The site on this bacterial RCK N-terminal domain-containing protein is a hydrophobic patch spanning a helix and several strands, bordered by charged and polar side chains. A binder has to cover the nonpolar surface while leaving the polar rim paired or solvated.

Target sequence: MKTREVFVVGDSLFAETLVEILGKSENISVIGTAPNSESALSLLEKQFPDAVIVAVADENAVAAFSPILVANPNLPIIHTDINTNQVQVITNQFIDAHITDLMDAIADLPDRDSGRDHKMSK

Starting minibinder, 65 residues: NLKKLSKKEKIKIFLKEQEDYIREALKWIEEAEEAGELDEIEFLIAVLAVVLEVFRKFKEYRKKN

A model of the two together, with the target as the first chain:
Amino acid sequence: MKTREVFVVGDSLFAETLVEILGKSENISVIGTAPNSESALSLLEKQFPDAVIVAVADENAVAAFSPILVANPNLPIIHTDINTNQVQVITNQFIDAHITDLMDAIADLPDRDSGRDHKMSK
Amino acid sequence: NLKKLSKKEKIKIFLKEQEDYIREALKWIEEAEEAGELDEIEFLIAVLAVVLEVFRKFKEYRKKN
């Protein structure tokens, strides 16, 4: 029913493994790949995935996905780093300038603190 | 013997050994999504968690072989 179209960026063994495992899900379709974000740009002009997964090792992490974000501001980007076992999700949202909606958006912002339980000093 | 195989050949063998784990994990994630317990991004994150765990196990496998 809901096949998610995904574009994968990376040229490592991890990226190849990611594409293979994603292909085992009936709910995911890998519609394209590119070795880096720069080479992905022209492909993304013709392909319209639901999300881009950037599977690039940690050097210049922001540089690994920023060209895609600048060119495709409404495209969700999921950055994964095998060295830290972390997943970073980058999305944009637009809200109306009504005080209630603004307060809700502010309340939904992720914590930038140490990530401790919410018992201490908060 | 495993000593002659490239990293790509080793990962393909390892993914075959992990086939049951991958299939069962993906099935649980898909069932959770169908039950409305995961939204679209959460679903992709869950699948990525499976990939990260498989690759972590592969790195341990290579250290021993």
């Amino acid at each position: 029913m809901k096949t998610r179209e995904v574009f994968v960026v990376g040229d490592s063994l991890f990226a190849e493994t990611l594409v293979e495992i994603l292909g085992k899900s009936e709910n995911i379709s890998v519609i394209g790949t590119a070795p880096n974000s720069e080479s992905a740009l022209s492909l993304l002009e013709k392909q319209f995935p639901d999300a881009v997964i950037v599977a690039v090792a940690d050097e210049n992490a922001v540089a690994a996905f920023s060209p895609i974000l600048v060119a495709n501001p409404n495209l969700p980007i999921i950055h994964t780093d095998i060295n830290t076992n972390q997943v970073q999700v980058i999305t944009n949202q637009f809200i109306d300038a009504h005080i209630t909606d603004l307060m809700d958006a502010i309340a939904d912002l992720p914590d930038r603190d140490s990530g401790r339980d919410h018992k201490m000093s908060k | 013997n495993l000593k002659k195989l490239s990293k790509k050949e080793k990962i393909k063998i390892f993914l075959k050994e992990q086939e049951d784990y991958i299939r069962e994990a993906l099935k649980w994630i898909e069932e959770a999504e169908e039950a409305g317990e995961l939204d679209e991004i959460e679903f992709l994150i869950a699948v990525l968690a499976v990939v990260l765990e498989v690759f972590r196990k592969f790195k341990e496998y290579r250290k021993k072989n």

All structures and outcomes here are computed predictions, not measurements, and real binding may differ. At the start, the binder's first helix follows the target's helix and adjoining loop, while its second supplies most of the hydrophobic contact.

Round 1 tests I11W, and predicted binding is much weaker. Ile11, in the binder's first helix, rests against target Leu13, whereas the tryptophan variant cannot be placed reliably. The indole may be too bulky for this spot.

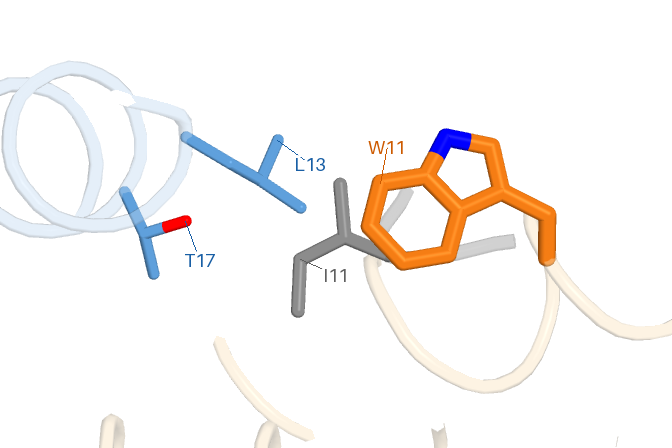
I11W overlaid on the earlier pose, with the old side chain gray, the new one orange, and target Leu13 and Thr17 blue. Only one of the repeated predictions is pictured each time, with dashes for its possible hydrogen bonds; the description keeps to bonds found in a majority of the models.

In round 2, E34N is predicted to boost binding and becomes the running best. Binder Glu34 has no stable partner, while asparagine grazes target Asn27 and binder Glu30 settles against target Ser25. A neutral amide may suit this polar loop, though such light contact is only a partial explanation.

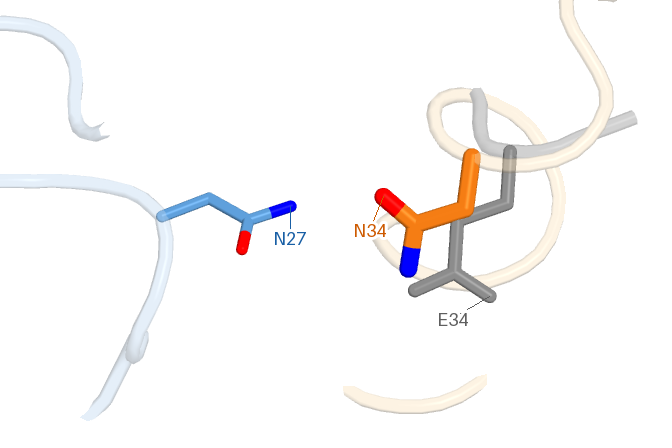
E34N beside target Asn27.

Round 3 introduces L26D, which greatly underperforms in silico. Binder Leu26 lies against target Lys24, and with aspartate no dependable pose emerges. Although a carboxylate could pair with lysine, this position seems to prefer nonpolar contact with the lysine's hydrocarbon stem.

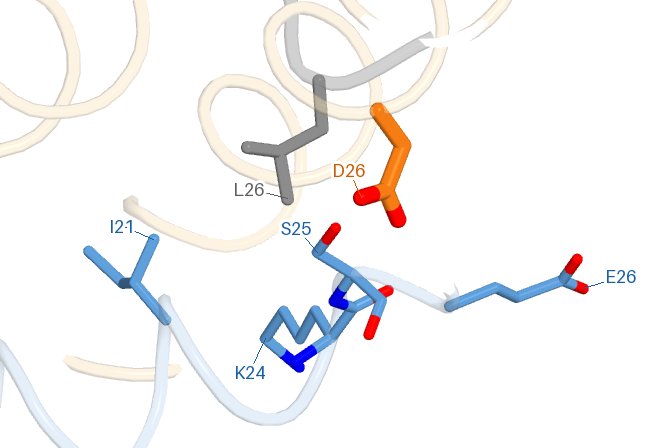
L26D overlaid on the earlier pose, near target Ile21, Lys24, Ser25 and Glu26.

With L26F+L52G in round 4, predicted affinity is much lower. Binder Phe26 keeps target Lys24 and adds Ile21 and Ser25. In the second helix, however, Leu52 covers target Phe14 and Ile82, and glycine only brushes the latter. Lost packing and a more flexible helix are plausible causes, but neither mutation is tested alone.

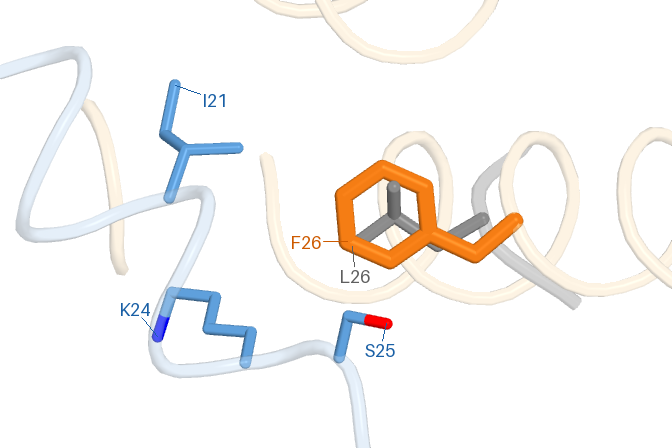
L26F with target Ile21, Lys24 and Ser25.

Round 5 tests F55L, a poorer predicted binder. Leucine retains the phenylalanine's contacts with target Phe14, Thr17 and Ile82 but not Leu13. Binder Lys7 now meets that leucine and binder Lys12 pairs with target Glu20, apparently without making up for the ring's broad surface.

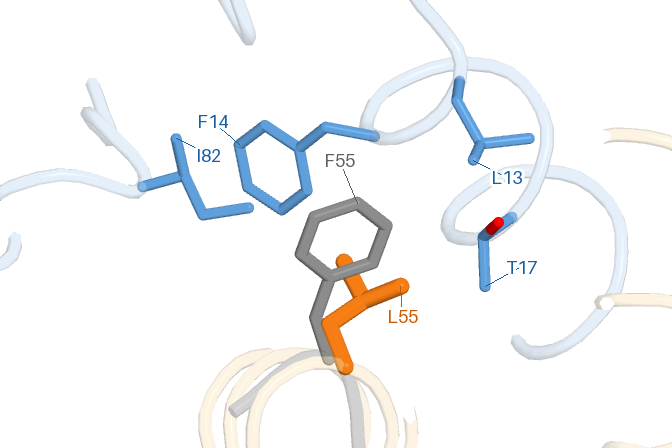
F55L among target Leu13, Phe14, Thr17 and Ile82.

In round 6, L52P is predicted to diminish binding. The leucine's packing against target Phe14 and Ile82 gives way to a glancing contact with target Thr84, and proline probably strains the helix. Binder Arg23 also approaches the like-charged target Lys24.

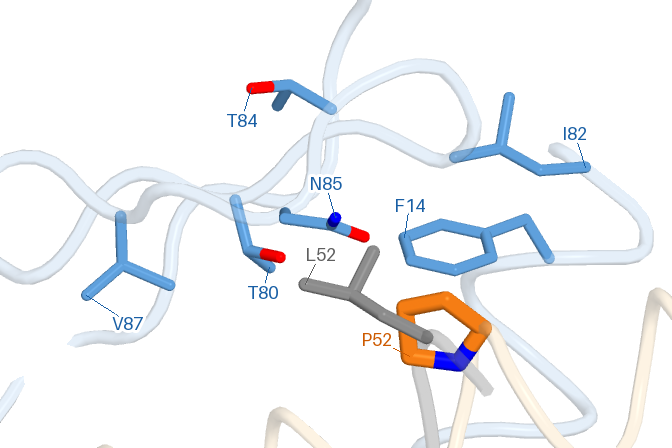
L52P near target Phe14, Ile82 and Thr84.

Round 7 introduces F55Y, and predicted affinity is much higher, so it joins E34N in the running best. Both rings touch target Leu13, Phe14, Thr17 and Ile82, leaving the gain unexplained by contacts. Possibly the hydroxyl suits a partly exposed edge while the ring preserves the packing.

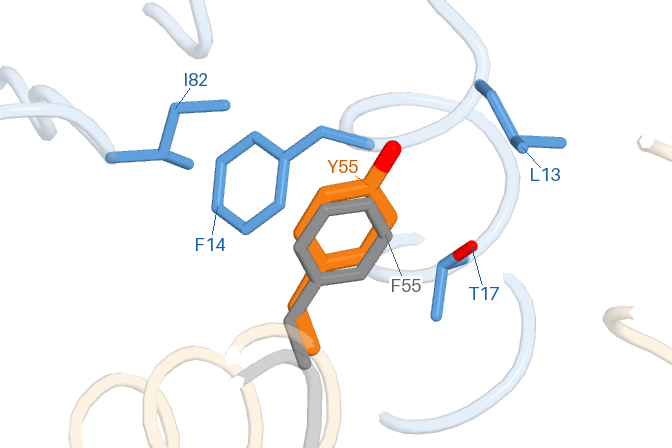
F55Y among target Leu13, Phe14, Thr17 and Ile82.

Round 8 combines E30K+L48R and yields a far poorer predicted binder, with no reliable placement. Beforehand, binder Glu30 hydrogen-bonds to target Ser25 and the Glu26 backbone, and binder Leu48 sits on target Thr80 and Val87. Lysine removes an acceptor and arginine brings charge to a largely nonpolar sheet, so either could be responsible.

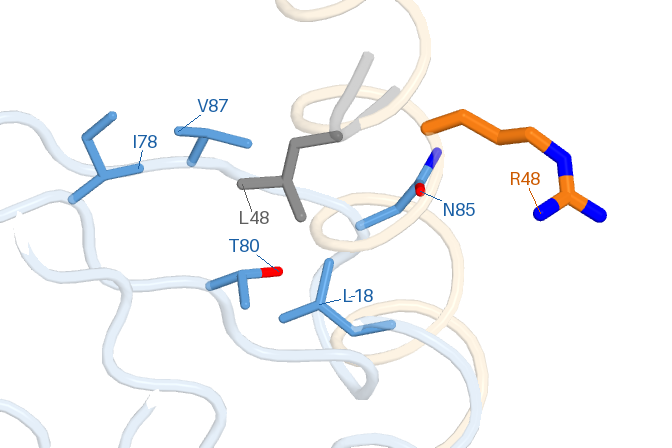
L48R overlaid on the earlier pose, near target Leu18, Ile78, Thr80 and Val87.

For L44M in round 9, predicted binding is weaker. Binder Leu44 nestles among target Val6, Ile28 and Ile78; methionine keeps both isoleucines but trades Val6 for target Arg4. The longer, more flexible chain probably fits this hollow less snugly.

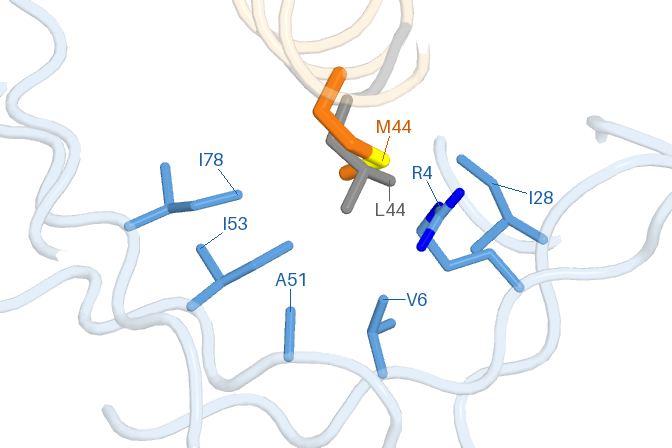
L44M with target Arg4, Val6, Ile28 and Ile78.

Round 10 tests L48Q, which is predicted to diminish binding sharply. Where leucine touches target Thr80 and Val87, glutamine hydrogen-bonds to the Val87 backbone and lies against target Val87 and Val89. The binder shifts, and its Leu44 loses target Ile28. Satisfying the amide appears to come at the expense of hydrophobic fit.

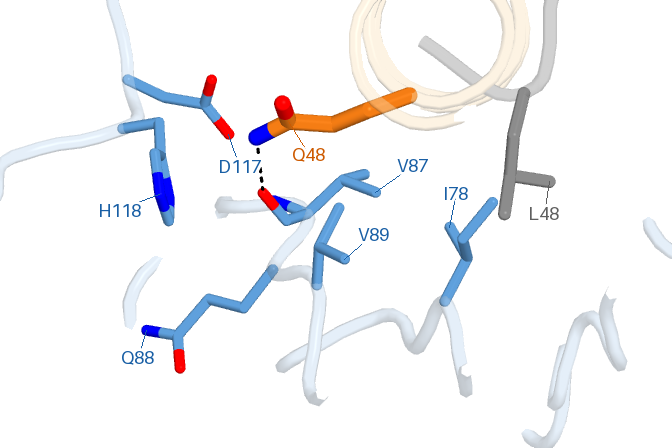
L48Q with the old binder overlaid on the new pose, near target Ile78, Val87 and Val89.

In round 11, E40P+Y55L underperforms in silico by a wide margin. Binder Pro40 still touches target Arg4 but lacks the glutamate's salt bridge. Binder Leu55 misses target Leu13, which tyrosine reaches, and binder Phe58 loses it too. Round 5 suggests that removing the ring contributes, though the proline's share is unknown.

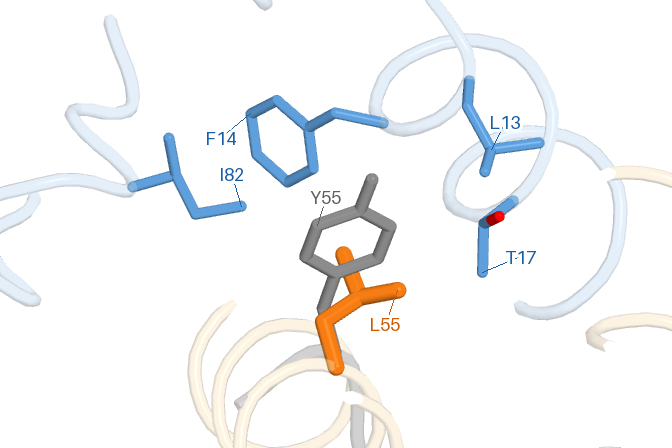
Y55L among target Leu13, Phe14, Thr17 and Ile82.

Round 12 brings E33R+Y55F, and predicted affinity is far lower. Binder Glu33 forms a salt bridge with target Arg4 and a hydrogen bond with Asn27. Arginine instead reaches target Met1 and the Lys2 backbone, placing positive charge beside Arg4, while binder Glu30 loses loop contacts. Binder Phe55 keeps the tyrosine's partners but undoes round 7, so repulsion need not be the whole cause.

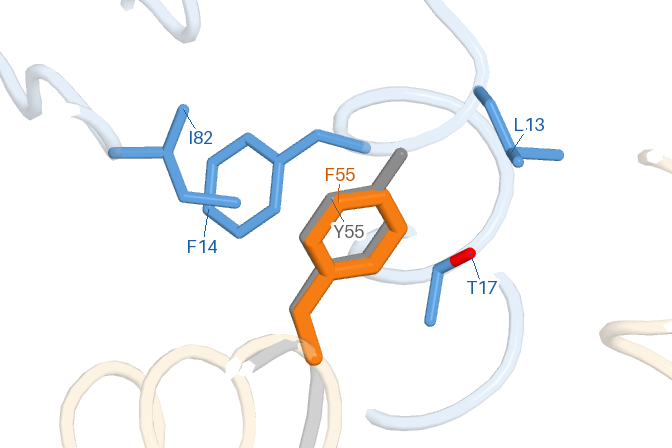
Y55F among target Leu13, Phe14, Thr17 and Ile82.

Round 13 combines E33Y+L48I, which outperforms the running best in silico, and both mutations are carried forward. Binder Tyr33 exchanges the salt bridge to target Arg4 for a hydrogen bond, lies against target Lys2 and Asn27, and makes a backbone hydrogen bond with Lys2. Binder Ile48 keeps target Thr80 and gains Ile53 and Ile78, leaving target Val87 to binder Ile45. The benefit could come from the rim, the sheet or both.

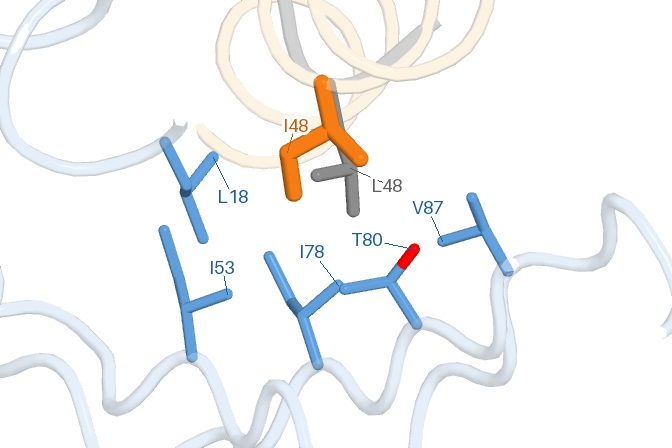
L48I with target Ile53, Ile78, Thr80 and Val87.

With E40D in round 14, predicted binding is essentially unchanged, and the running best stands. Both acids form a salt bridge with target Arg4, suggesting that this pairing tolerates a shorter chain.

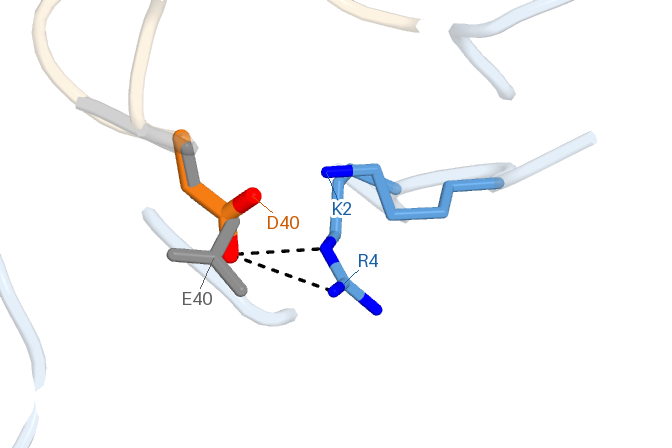
E40D beside target Lys2 and Arg4.

Round 15 tests L52K, which performs about equally in silico and is not kept. Lysine loses the leucine's packing against target Ile82 but retains Phe14, and it hydrogen-bonds to target Thr80 and the backbones of Asp81 and Thr84. Unlike glycine or proline, it has a long hydrocarbon stem that can plausibly stand in for leucine while its tip finds polar partners.

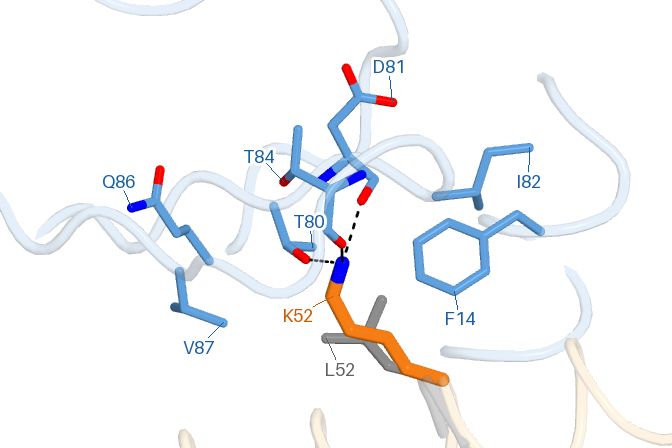
L52K with target Phe14, Thr80, Asp81, Ile82 and Thr84.

In round 16, K8R leaves predicted affinity about level, so the binder keeps Lys8. Arginine preserves the salt bridge with target Glu16 and adds contact with target Leu13, to no evident advantage.

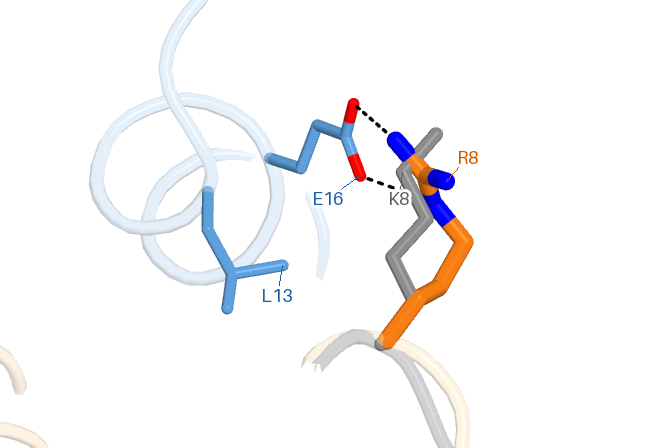
K8R beside target Leu13 and Glu16.

Round 17 introduces L26I, a comparable predicted binder that is not adopted. Isoleucine maintains contact with target Lys24 and adds Ser25, while binder Ile41 loses target Pro76. Set against round 3, this suggests that nonpolar character matters more here than branching.

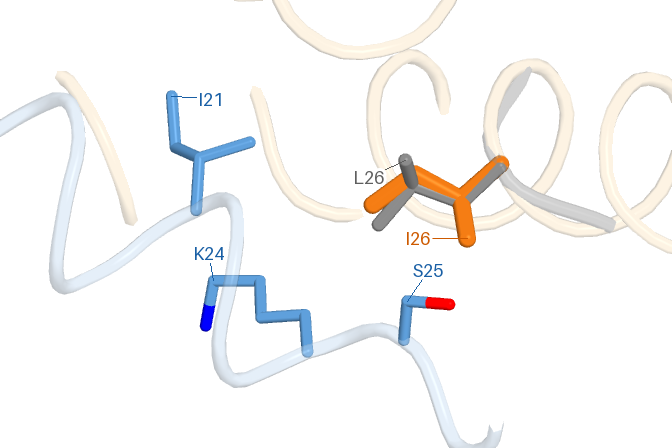
L26I with target Ile21, Lys24 and Ser25.

For L44A in round 18, predicted binding is much weaker. Alanine gives up target Val6 and Ile28 and scarcely reaches Ile78. Binder Ile48 also moves from target Ile78 toward Val87, binder Ile41 leaves target Pro76, and binder Tyr33 loses its hydrogen bond to target Arg4. An underfilled hollow seems to unsettle the surrounding interface.

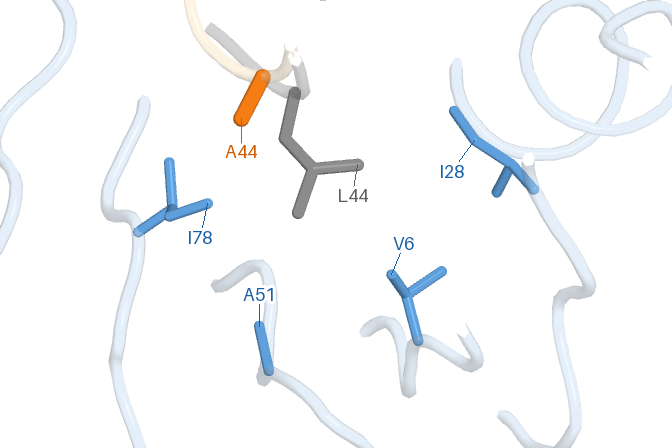
L44A with target Val6, Ile28, Ala51 and Ile78.

Round 19 tests I11A; predicted affinity hardly moves, and the mutation is not retained. Alanine keeps target Leu13 but loses Thr17, while binder Lys7 and Lys8 close in on Leu13. Given round 1, this position appears to tolerate shrinking far better than added bulk.

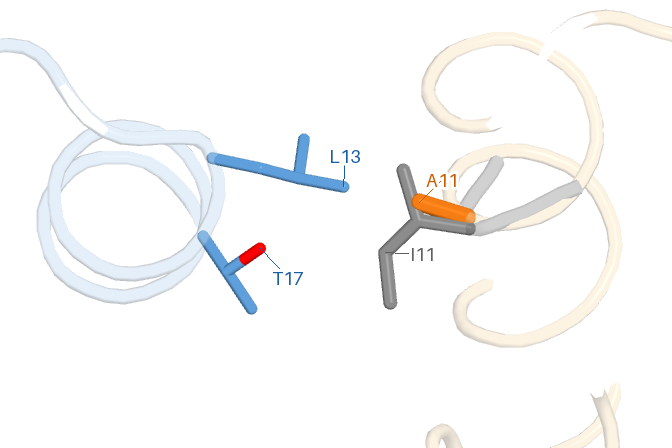
I11A beside target Leu13 and Thr17.

The best design overall is E33Y+E34N+L48I+F55Y, with a confidently modelled interface and much stronger predicted binding than the start.

Final sequence: NLKKLSKKEKIKIFLKEQEDYIREALKWIEEAYNAGELDEIEFLIAVIAVVLEVYRKFKEYRKKN

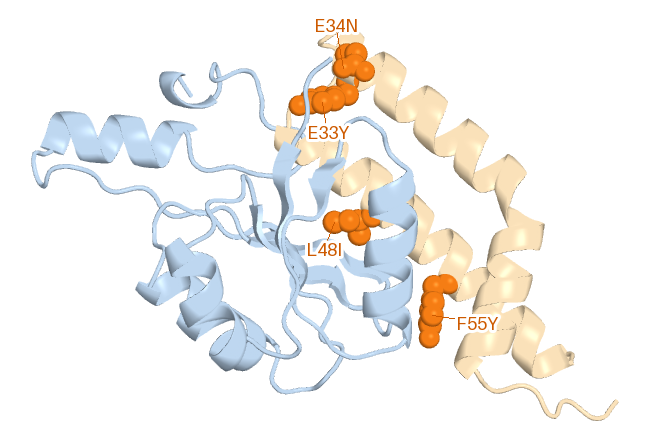
The final complex, with the target pale blue, the binder pale orange and the side chains of E33Y+E34N+L48I+F55Y as orange spheres.

The predictions favor a binder whose second helix presents a closely fitted hydrophobic face. That means leucine at binder position 44 against target Val6, Ile28 and Ile78, a branched aliphatic residue at 48 over the sheet, and tyrosine at 55 against target Leu13, Phe14 and Thr17. Binder position 52 accepts leucine or lysine, both long enough to reach target Phe14. Binder Ile41, Phe43, Ile45, Val47, Val51 and Val54 complete this face but are never varied.

At the rim, the favored binder has an aliphatic residue at 26, asparagine at 34, and tyrosine at 33, the last tested only alongside Ile48. It retains Glu30 at the target's loop, a base at 8 facing target Glu16, and an acid at 40 facing target Arg4. The predictions argue against tryptophan at binder position 11, aspartate at 26, alanine or methionine at 44, glutamine at 48, proline at 52 and loss of the ring at 55. Positive charge at 30, 33 or 48, proline at 40 and glycine at 52 are also suspect, although that evidence comes only from paired mutations.